# Side-chain replacements in a minibinder against a DUF7665 protein

The target is a DUF7665 domain-containing protein from Pseudomonadota, possibly a single domain of it: MAAQVSPDELSLRADLASARFLSGQDRGRWRFNRLDWPFVFVGVFAPDGQEFVLRLDCKGFPTTAPTGGFWDLEGDCHLAAARWPSGGECMRLAFRPDWKNGHALYLPCDRESLVGHDAWPSQYPQLIWKPAKGISHYLEVVHDLLQGHDDVSAAA

The starting binder is a 73-residue minibinder: MKELIRQSLEALRELEEFGANDIYELFAQLAKEAFSEALLSDSPKLRRIGLETAKEALKNAQLYVEWYKERAQ

A model of the two together, with the target as the first chain:
Amino acid sequence: MAAQVSPDELSLRADLASARFLSGQDRGRWRFNRLDWPFVFVGVFAPDGQEFVLRLDCKGFPTTAPTGGFWDLEGDCHLAAARWPSGGECMRLAFRPDWKNGHALYLPCDRESLVGHDAWPSQYPQLIWKPAKGISHYLEVVHDLLQGHDDVSAAA
Amino acid sequence: MKELIRQSLEALRELEEFGANDIYELFAQLAKEAFSEALLSDSPKLRRIGLETAKEALKNAQLYVEWYKERAQ
Repeated sequence: MAAQVSPDELSLRADLASARFLSGQDRGRWRFNRLDWPFVFVGVFAPDGQEFVLRLDCKGFPTTAPTGGFWDLEGDCHLAAARWPSGGECMRLAFRPDWKNGHALYLPCDRESLVGHDAWPSQYPQLIWKPAKGISHYLEVVHDLLQGHDDVSAAA
Repeated sequence: MKELIRQSLEALRELEEFGANDIYELFAQLAKEAFSEALLSDSPKLRRIGLETAKEALKNAQLYVEWYKERAQ
């Protein structure tokens, strides 16, 4: 009997090879970094070209939503709070470095953050996780938020 | 393209038959988008991506069917 990749990993690999994911890369919205199952690392771009890498735990994909936060590829660790994207009220509400110690984004599409927010499916139906929307849904929500990013450089 | 669409639909039906509803929904959506890009996009690059991803979706659907058949009760 041949060894086989589990259905959740295979589903994610199919999604990462999909027209919608590759189109997002072609349009400069995100860039695949690596898959270290169950973690996928995807850079998402702000308007100034700055890349913010997400590390998403995809175990149970697509039935179960991913959960994750911003990652420091060079340090191979969670991104320091001071380096998180910032700007505007929407970004402040969703990108909370202290929420789950930065291990989850405060979003209806994140499985850890949905816990305890029973009103979110009715309040934000367009943001809630749905299996058919797949990984690109999470990436689009983050990308849309990043369009409000104000990179106020302290450079002199 | 006609034979690729036929093979994809058959693989999707087999996946649905085994009760992989969330996986079926994902693959059905991925196939729909891939065929739309392959047929309707005015970008040659995106049309090629659509065709390539439709082929990959078919391959993956067939692997899921094999996986479920091996684990059927």

The site is mostly helical. Binder helix 2 lies against target Ser11, Ala14 and Arg20, the loop residues Pro62 and Thr63, and Pro131 and Ala132. Binder helix 3 follows the target from Gln4 and Pro7, past Leu10 and Ala14, to Ser18 and Ala19.

None of these binders has been made or tested, so all structures and outcomes are predictions. Each variant is built on the running best and compared with it.

## Glu70Phe

Binder Glu70, near the end of helix 3, hydrogen-bonds to target Gln4. With phenylalanine here, the variant ranks worse than the start. It cannot be placed reliably on the target, so contacts do not explain the result, although an aromatic ring may be poorly suited to this polar edge.

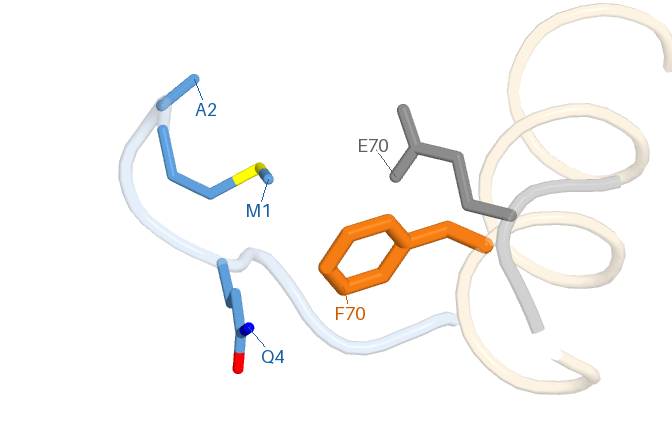
Glu70Phe, with the old side chain in gray, the new one in orange, and target Met1, Ala2 and Gln4 in blue. In every panel, a dashed line is a polar contact in that particular model; some don't hold up in repeat predictions, and the text doesn't count them.

## Leu46Tyr

Binder Leu46, early in helix 3, makes no consistent contact with the target. Tyrosine scores above it, and this variant becomes the running best. Tyr46 rests against target Ser23 and Asp26 and hydrogen-bonds to Asp26, while binder Trp67 loses touch with target Gln4. The longer side chain probably bridges a gap that leucine cannot, bringing a hydrogen-bond donor to an acidic partner.

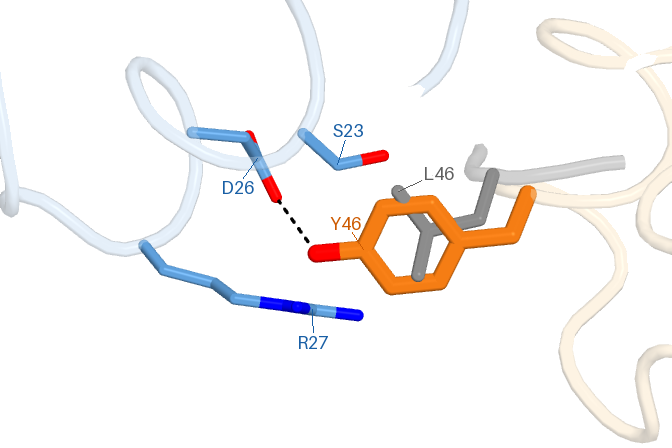
Leu46Tyr beside target Ser23, Asp26 and Arg27.

## Thr53Ser

In helix 3, binder Thr53 sits against target Ser18 and Ala19. The serine variant ranks better and is carried forward. Ser53 keeps both contacts and adds hydrogen bonds to the backbone of target Ala17 and Ala19. Binder Ile49 now meets target Leu22 and binder Glu56 meets target Ala17, though binder Leu30 leaves target Arg20. Removing threonine's methyl group may let the hydroxyl, and the helix with it, settle closer to the target backbone.

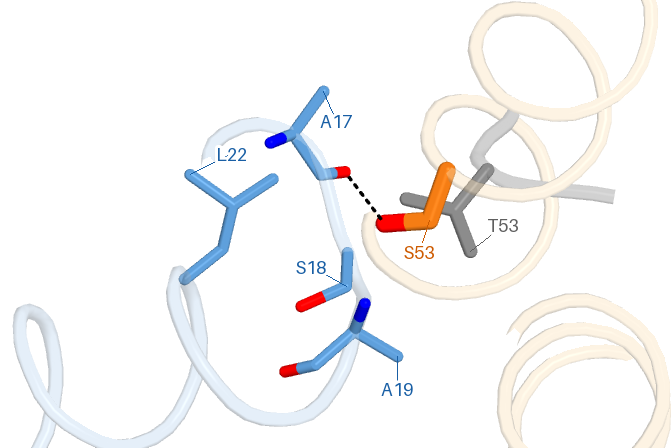
Thr53Ser with target Ala17, Ser18, Ala19 and Leu22.

## Leu63Lys

Binder Leu63, in helix 3, contacts target Leu10. Lysine leaves the ranking about the same, so leucine stays. Lys63 also touches that residue, suggesting that its hydrocarbon stem can stand in for leucine.

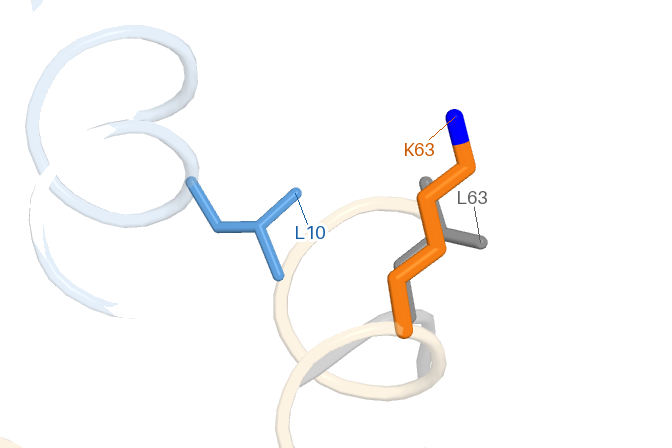
Leu63Lys next to target Leu10.

## Ile23Arg

On helix 2, binder Ile23 lies against target Pro62. The arginine variant scores far below the running best. Arg23 instead contacts target Pro7 and forms a salt bridge with target Asp8, and binder Leu63 loses target Leu10. The new charge pair apparently cannot make up for compact, nonpolar packing against the proline loop.

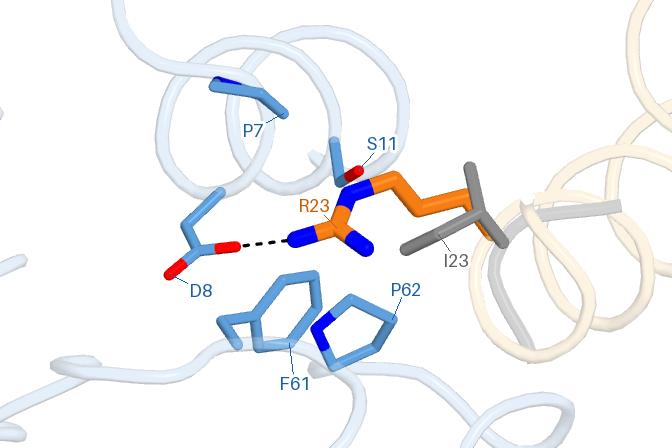
Ile23Arg among target Pro7, Asp8, Ser11, Phe61 and Pro62.

## Glu70Arg

In the running best, binder Glu70 only grazes target Met1, Ala2 and Ala3. Arginine scores about level with it and is not kept. Arg70 finds no lasting partner, which may be why reversing the charge matters so little.

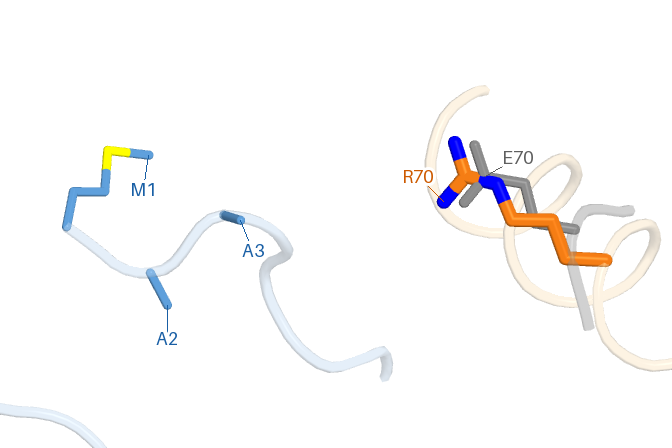
Glu70Arg near target Met1, Ala2 and Ala3.

## Asp22Lys

Binder Asp22, in helix 2, hydrogen-bonds to target Thr63 and touches target Pro131. Replacing it with lysine is expected to hurt greatly. Lys22 reaches both residues but makes no hydrogen bond, and binder Leu26 loses target Ala132. The likely need is for a short acceptor facing the threonine, whereas lysine is long and its side chain can only donate.

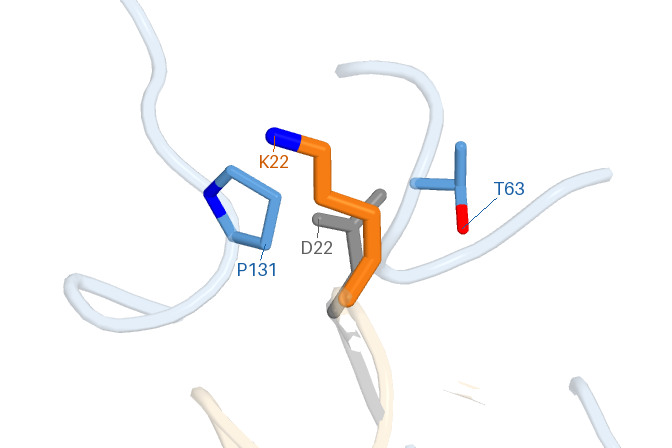
Asp22Lys with target Thr63 and Pro131.

## Ile49Arg

Binder Ile49, in helix 3, rests on target Ala19 and Leu22. With arginine the ranking hardly moves, and isoleucine is retained. Arg49 still touches target Leu22, hydrogen-bonds to its backbone and forms a salt bridge with target Asp26. However, Asp26 loses its salt bridge to binder Lys45 and its hydrogen bond to binder Tyr46. Arginine seems to displace existing partners, so gains and losses roughly cancel.

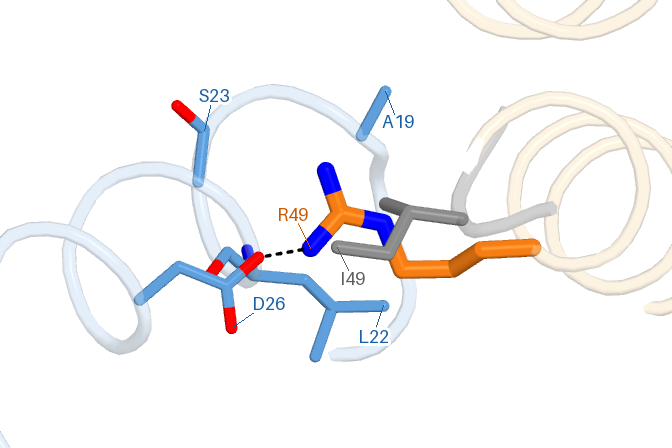
Ile49Arg alongside target Ala19, Leu22, Ser23 and Asp26.

## Asn60Lys

Binder Asn60, in helix 3, sits against target Ala14. The lysine variant ranks far worse. Its position on the target is too uncertain for contacts to be read. One possibility is that a long, charged side chain cannot be accommodated this near the middle of the interface.

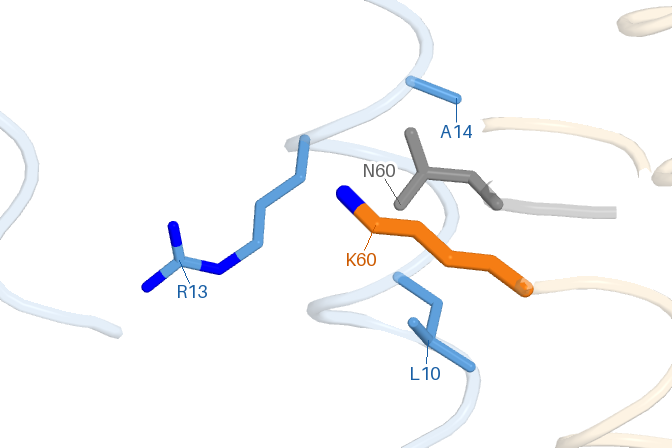
Asn60Lys with target Leu10, Arg13 and Ala14.

## Leu30Glu

From helix 2, binder Leu30 contacts target Ala14 and Asp15. Glutamate scores far below leucine. Glu30 gives up Ala14 and lies against target Asp15 and Ser18, bringing two negative charges together. Binder Ile23 also loses target Pro62, and binder Phe27 loses target Ser11. Lost nonpolar packing, compounded by repulsion, probably unsettles the helix's fit.

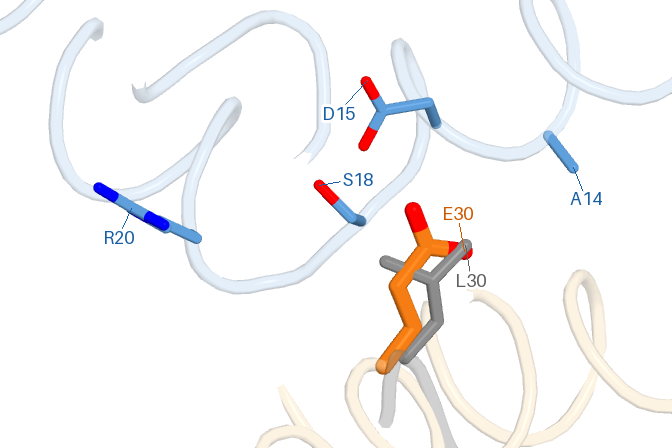
Leu30Glu among target Ala14, Asp15, Ser18 and Arg20.

## Ala34Glu

Binder Ala34, a turn farther along helix 2, just brushes target Ala19. Glutamate here is expected to hurt badly. No dependable arrangement of the complex emerges, so the cause is uncertain. There may be too little room for a larger side chain with a charge that needs water around it.

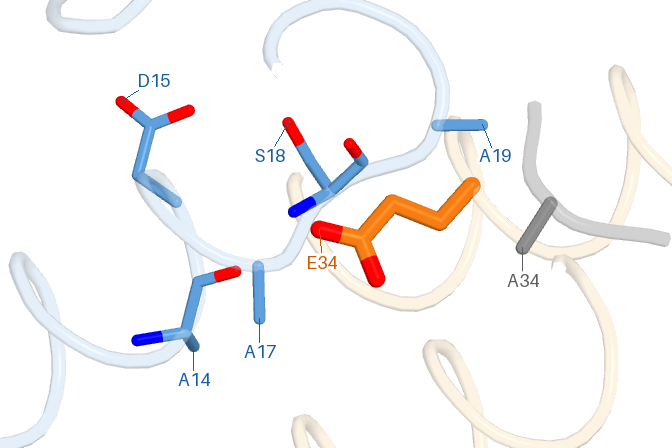
Ala34Glu, laid onto the earlier design's pose, with target Ala14, Asp15, Ala17, Ser18 and Ala19.

## Leu63Glu

Binder Leu63 has target Leu10 as its partner. The glutamate variant ranks about even with the running best, which stays unchanged. Glu63 preserves the contact, as lysine does. Tolerance of either charge suggests a partly exposed position where the side-chain tip can reach solvent.

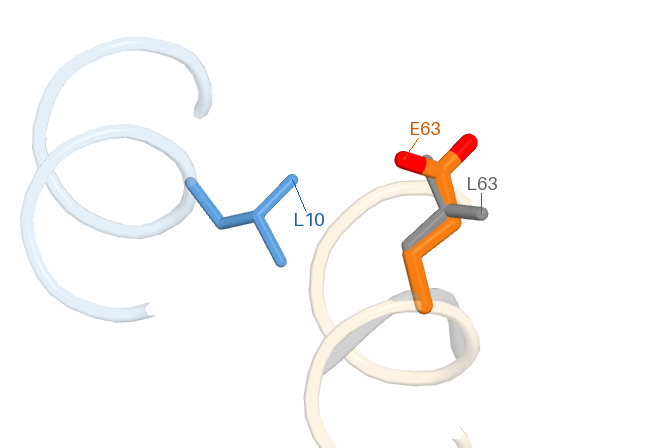
Leu63Glu beside target Leu10.

## Leu63Phe

This replacement puts an aromatic ring where binder Leu63 meets target Leu10. The variant ranks worse. Phe63 keeps that contact, binder Gln29 gains one with target Ala132, and binder Tyr64 hydrogen-bonds to the backbone of target Pro7. These contacts do not explain the decline, though a rigid ring may fit less easily than the more flexible side chains.

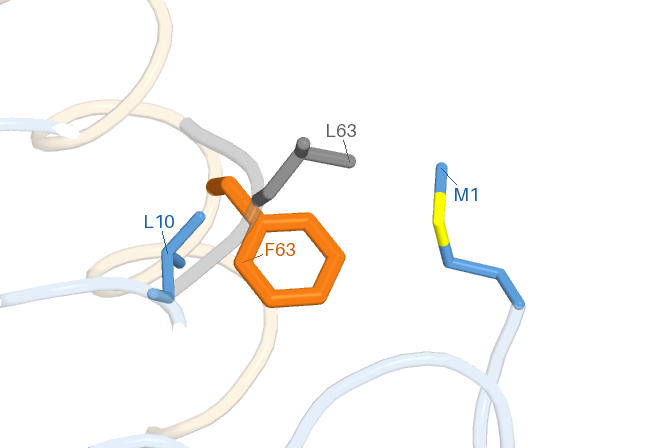
Leu63Phe with target Met1 and Leu10.

## Glu37Val

Binder Glu37, late in helix 2, makes only glancing contact with target Ala19. Valine scores much the same and is not adopted. Its contact is equally faint, so this position probably contributes little to the interface.

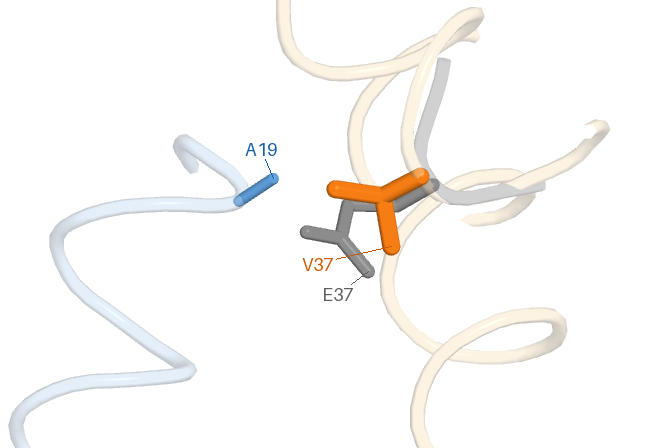
Glu37Val near target Ala19.

## Leu30Ser

Serine replaces binder Leu30, which lies against target Ala14 and Asp15. The result ranks far worse than the running best. Ser30 merely skims target Ser18. Among several shifts elsewhere, binder Glu33 loses its salt bridge to target Arg20, and binder Ile49 trades target Ala19 for Asp26. Since neutral serine and charged glutamate both fare badly, the shared cause is likely the loss of leucine's nonpolar bulk.

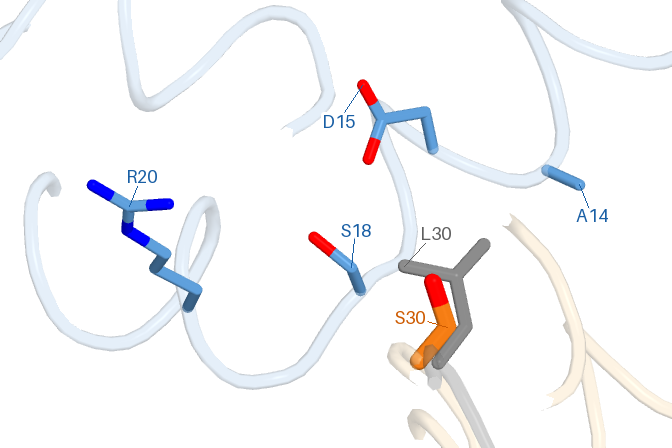
Leu30Ser with target Ala14, Asp15, Ser18 and Arg20.

## Tyr46Phe

In the running best, binder Tyr46 lies across target Ser23, Asp26 and Arg27 and hydrogen-bonds to Asp26. Phenylalanine scores below it. The ring keeps its packing, but the hydrogen bond is gone. Because these side chains differ only by a hydroxyl, the comparison suggests that this bond supplies part of tyrosine's advantage.

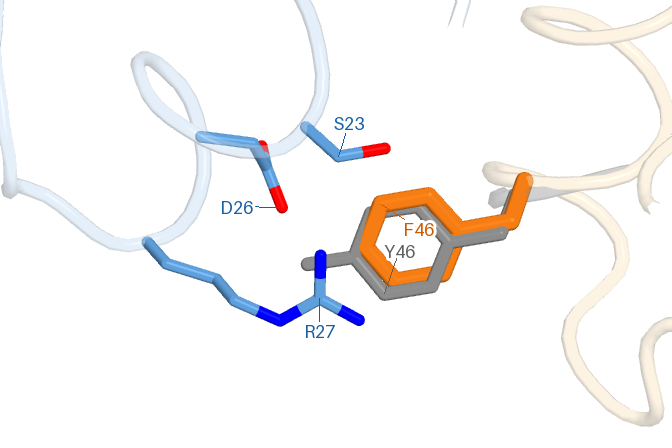
Tyr46Phe beside target Ser23, Asp26 and Arg27.

## Tyr46Thr

Here threonine takes the place of binder Tyr46, with its packing along target Ser23, Asp26 and Arg27 and its hydrogen bond. The variant scores far below the running best. Thr46 has no stable contact with the target. A hydroxyl evidently helps here only on a side chain long enough to deliver it, and the ring's own packing probably counts too.

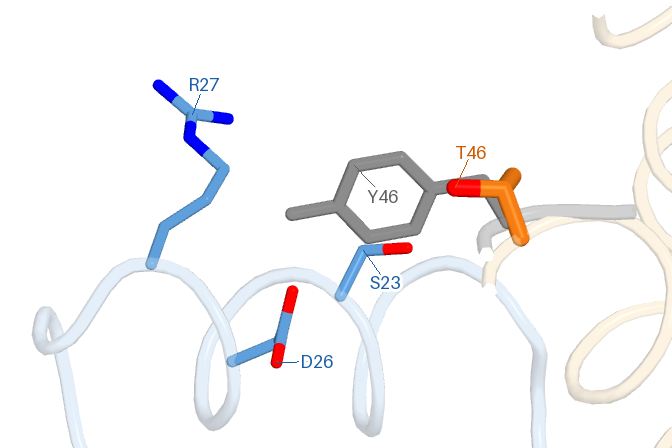
Tyr46Thr with target Ser23, Asp26 and Arg27.

## Tyr64Ile

Binder Tyr64, in helix 3, contacts target Pro7 and Leu10. With isoleucine, the variant ranks far better and becomes the running best. Ile64 has the same partners, while binder Leu26 exchanges target Ala132 for Phe61. The contacts alone do not account for so large a gain. A smaller aliphatic side chain may fit this nonpolar patch more closely and let both helices seat better.

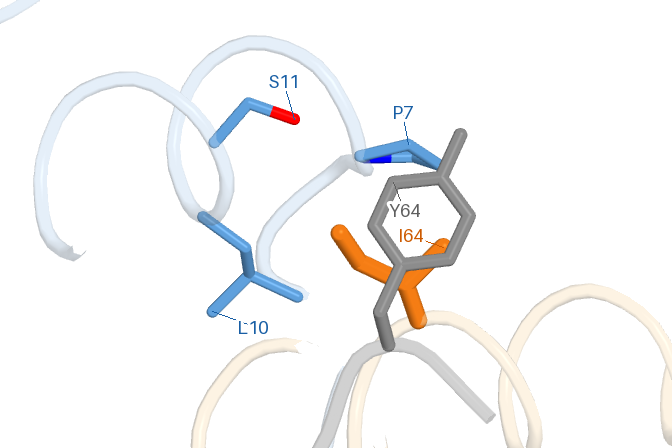
Tyr64Ile next to target Pro7, Leu10 and Ser11.

## Asn60Val

Binder Asn60 still rests on target Ala14. Valine is expected to make little difference, and asparagine stays. Val60 touches target Leu10 as well as Ala14, while binder Tyr46 loses target Ser23. Taken with the lysine variant, this suggests that being compact and uncharged matters more here than being polar.

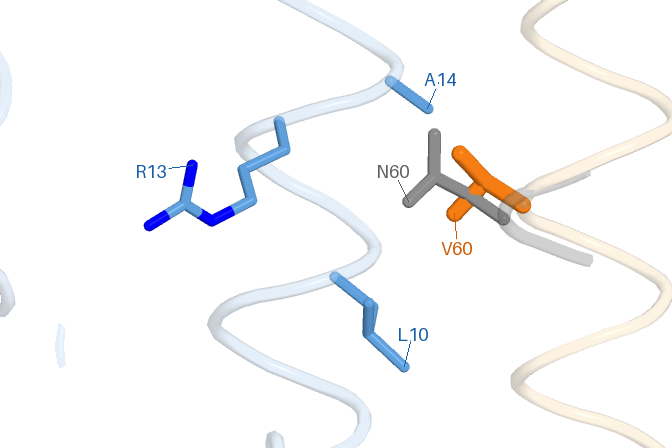
Asn60Val with target Leu10, Arg13 and Ala14.

## Leu46Tyr/Thr53Ser/Tyr64Ile

The best design overall carries Leu46Tyr/Thr53Ser/Tyr64Ile. It ranks far better than the start, and its interface is predicted with confidence.

Its sequence is: MKELIRQSLEALRELEEFGANDIYELFAQLAKEAFSEALLSDSPKYRRIGLESAKEALKNAQLIVEWYKERAQ

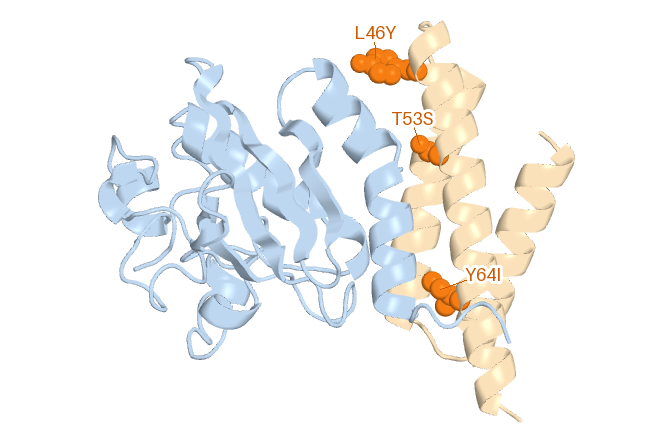
The whole final complex, with the target in pale blue, the binder in pale orange and the side chains that differ from the start as orange spheres.

## What this target wants from a binder

On binder helix 2, the predictions favor a nonpolar face: Ile23 against target Pro62 and Leu30 against target Ala14, with binder Leu26 and Phe27 packing between them. Polar contacts flank that face. A short acceptor, binder Asp22, suits target Thr63, and binder Glu33 pairs with target Arg20.

On binder helix 3, they favor side chains sized to the gap. Tyrosine at 46 reaches target Asp26, serine at 53 bonds to the backbone of target Ala17 and Ala19, and isoleucine at 64 covers target Pro7 and Leu10. Binder position 60 suits a compact, neutral residue. Positions 37, 49, 63 and 70 allow more freedom, although phenylalanine is disfavored at the last two.

The predictions argue against long, positive side chains at binder positions 22, 23 and 60, glutamate at 30 or 34, and small polar residues at 30 or 46. They also show no benefit from a new salt bridge that costs existing packing or takes a partner from neighboring binder residues.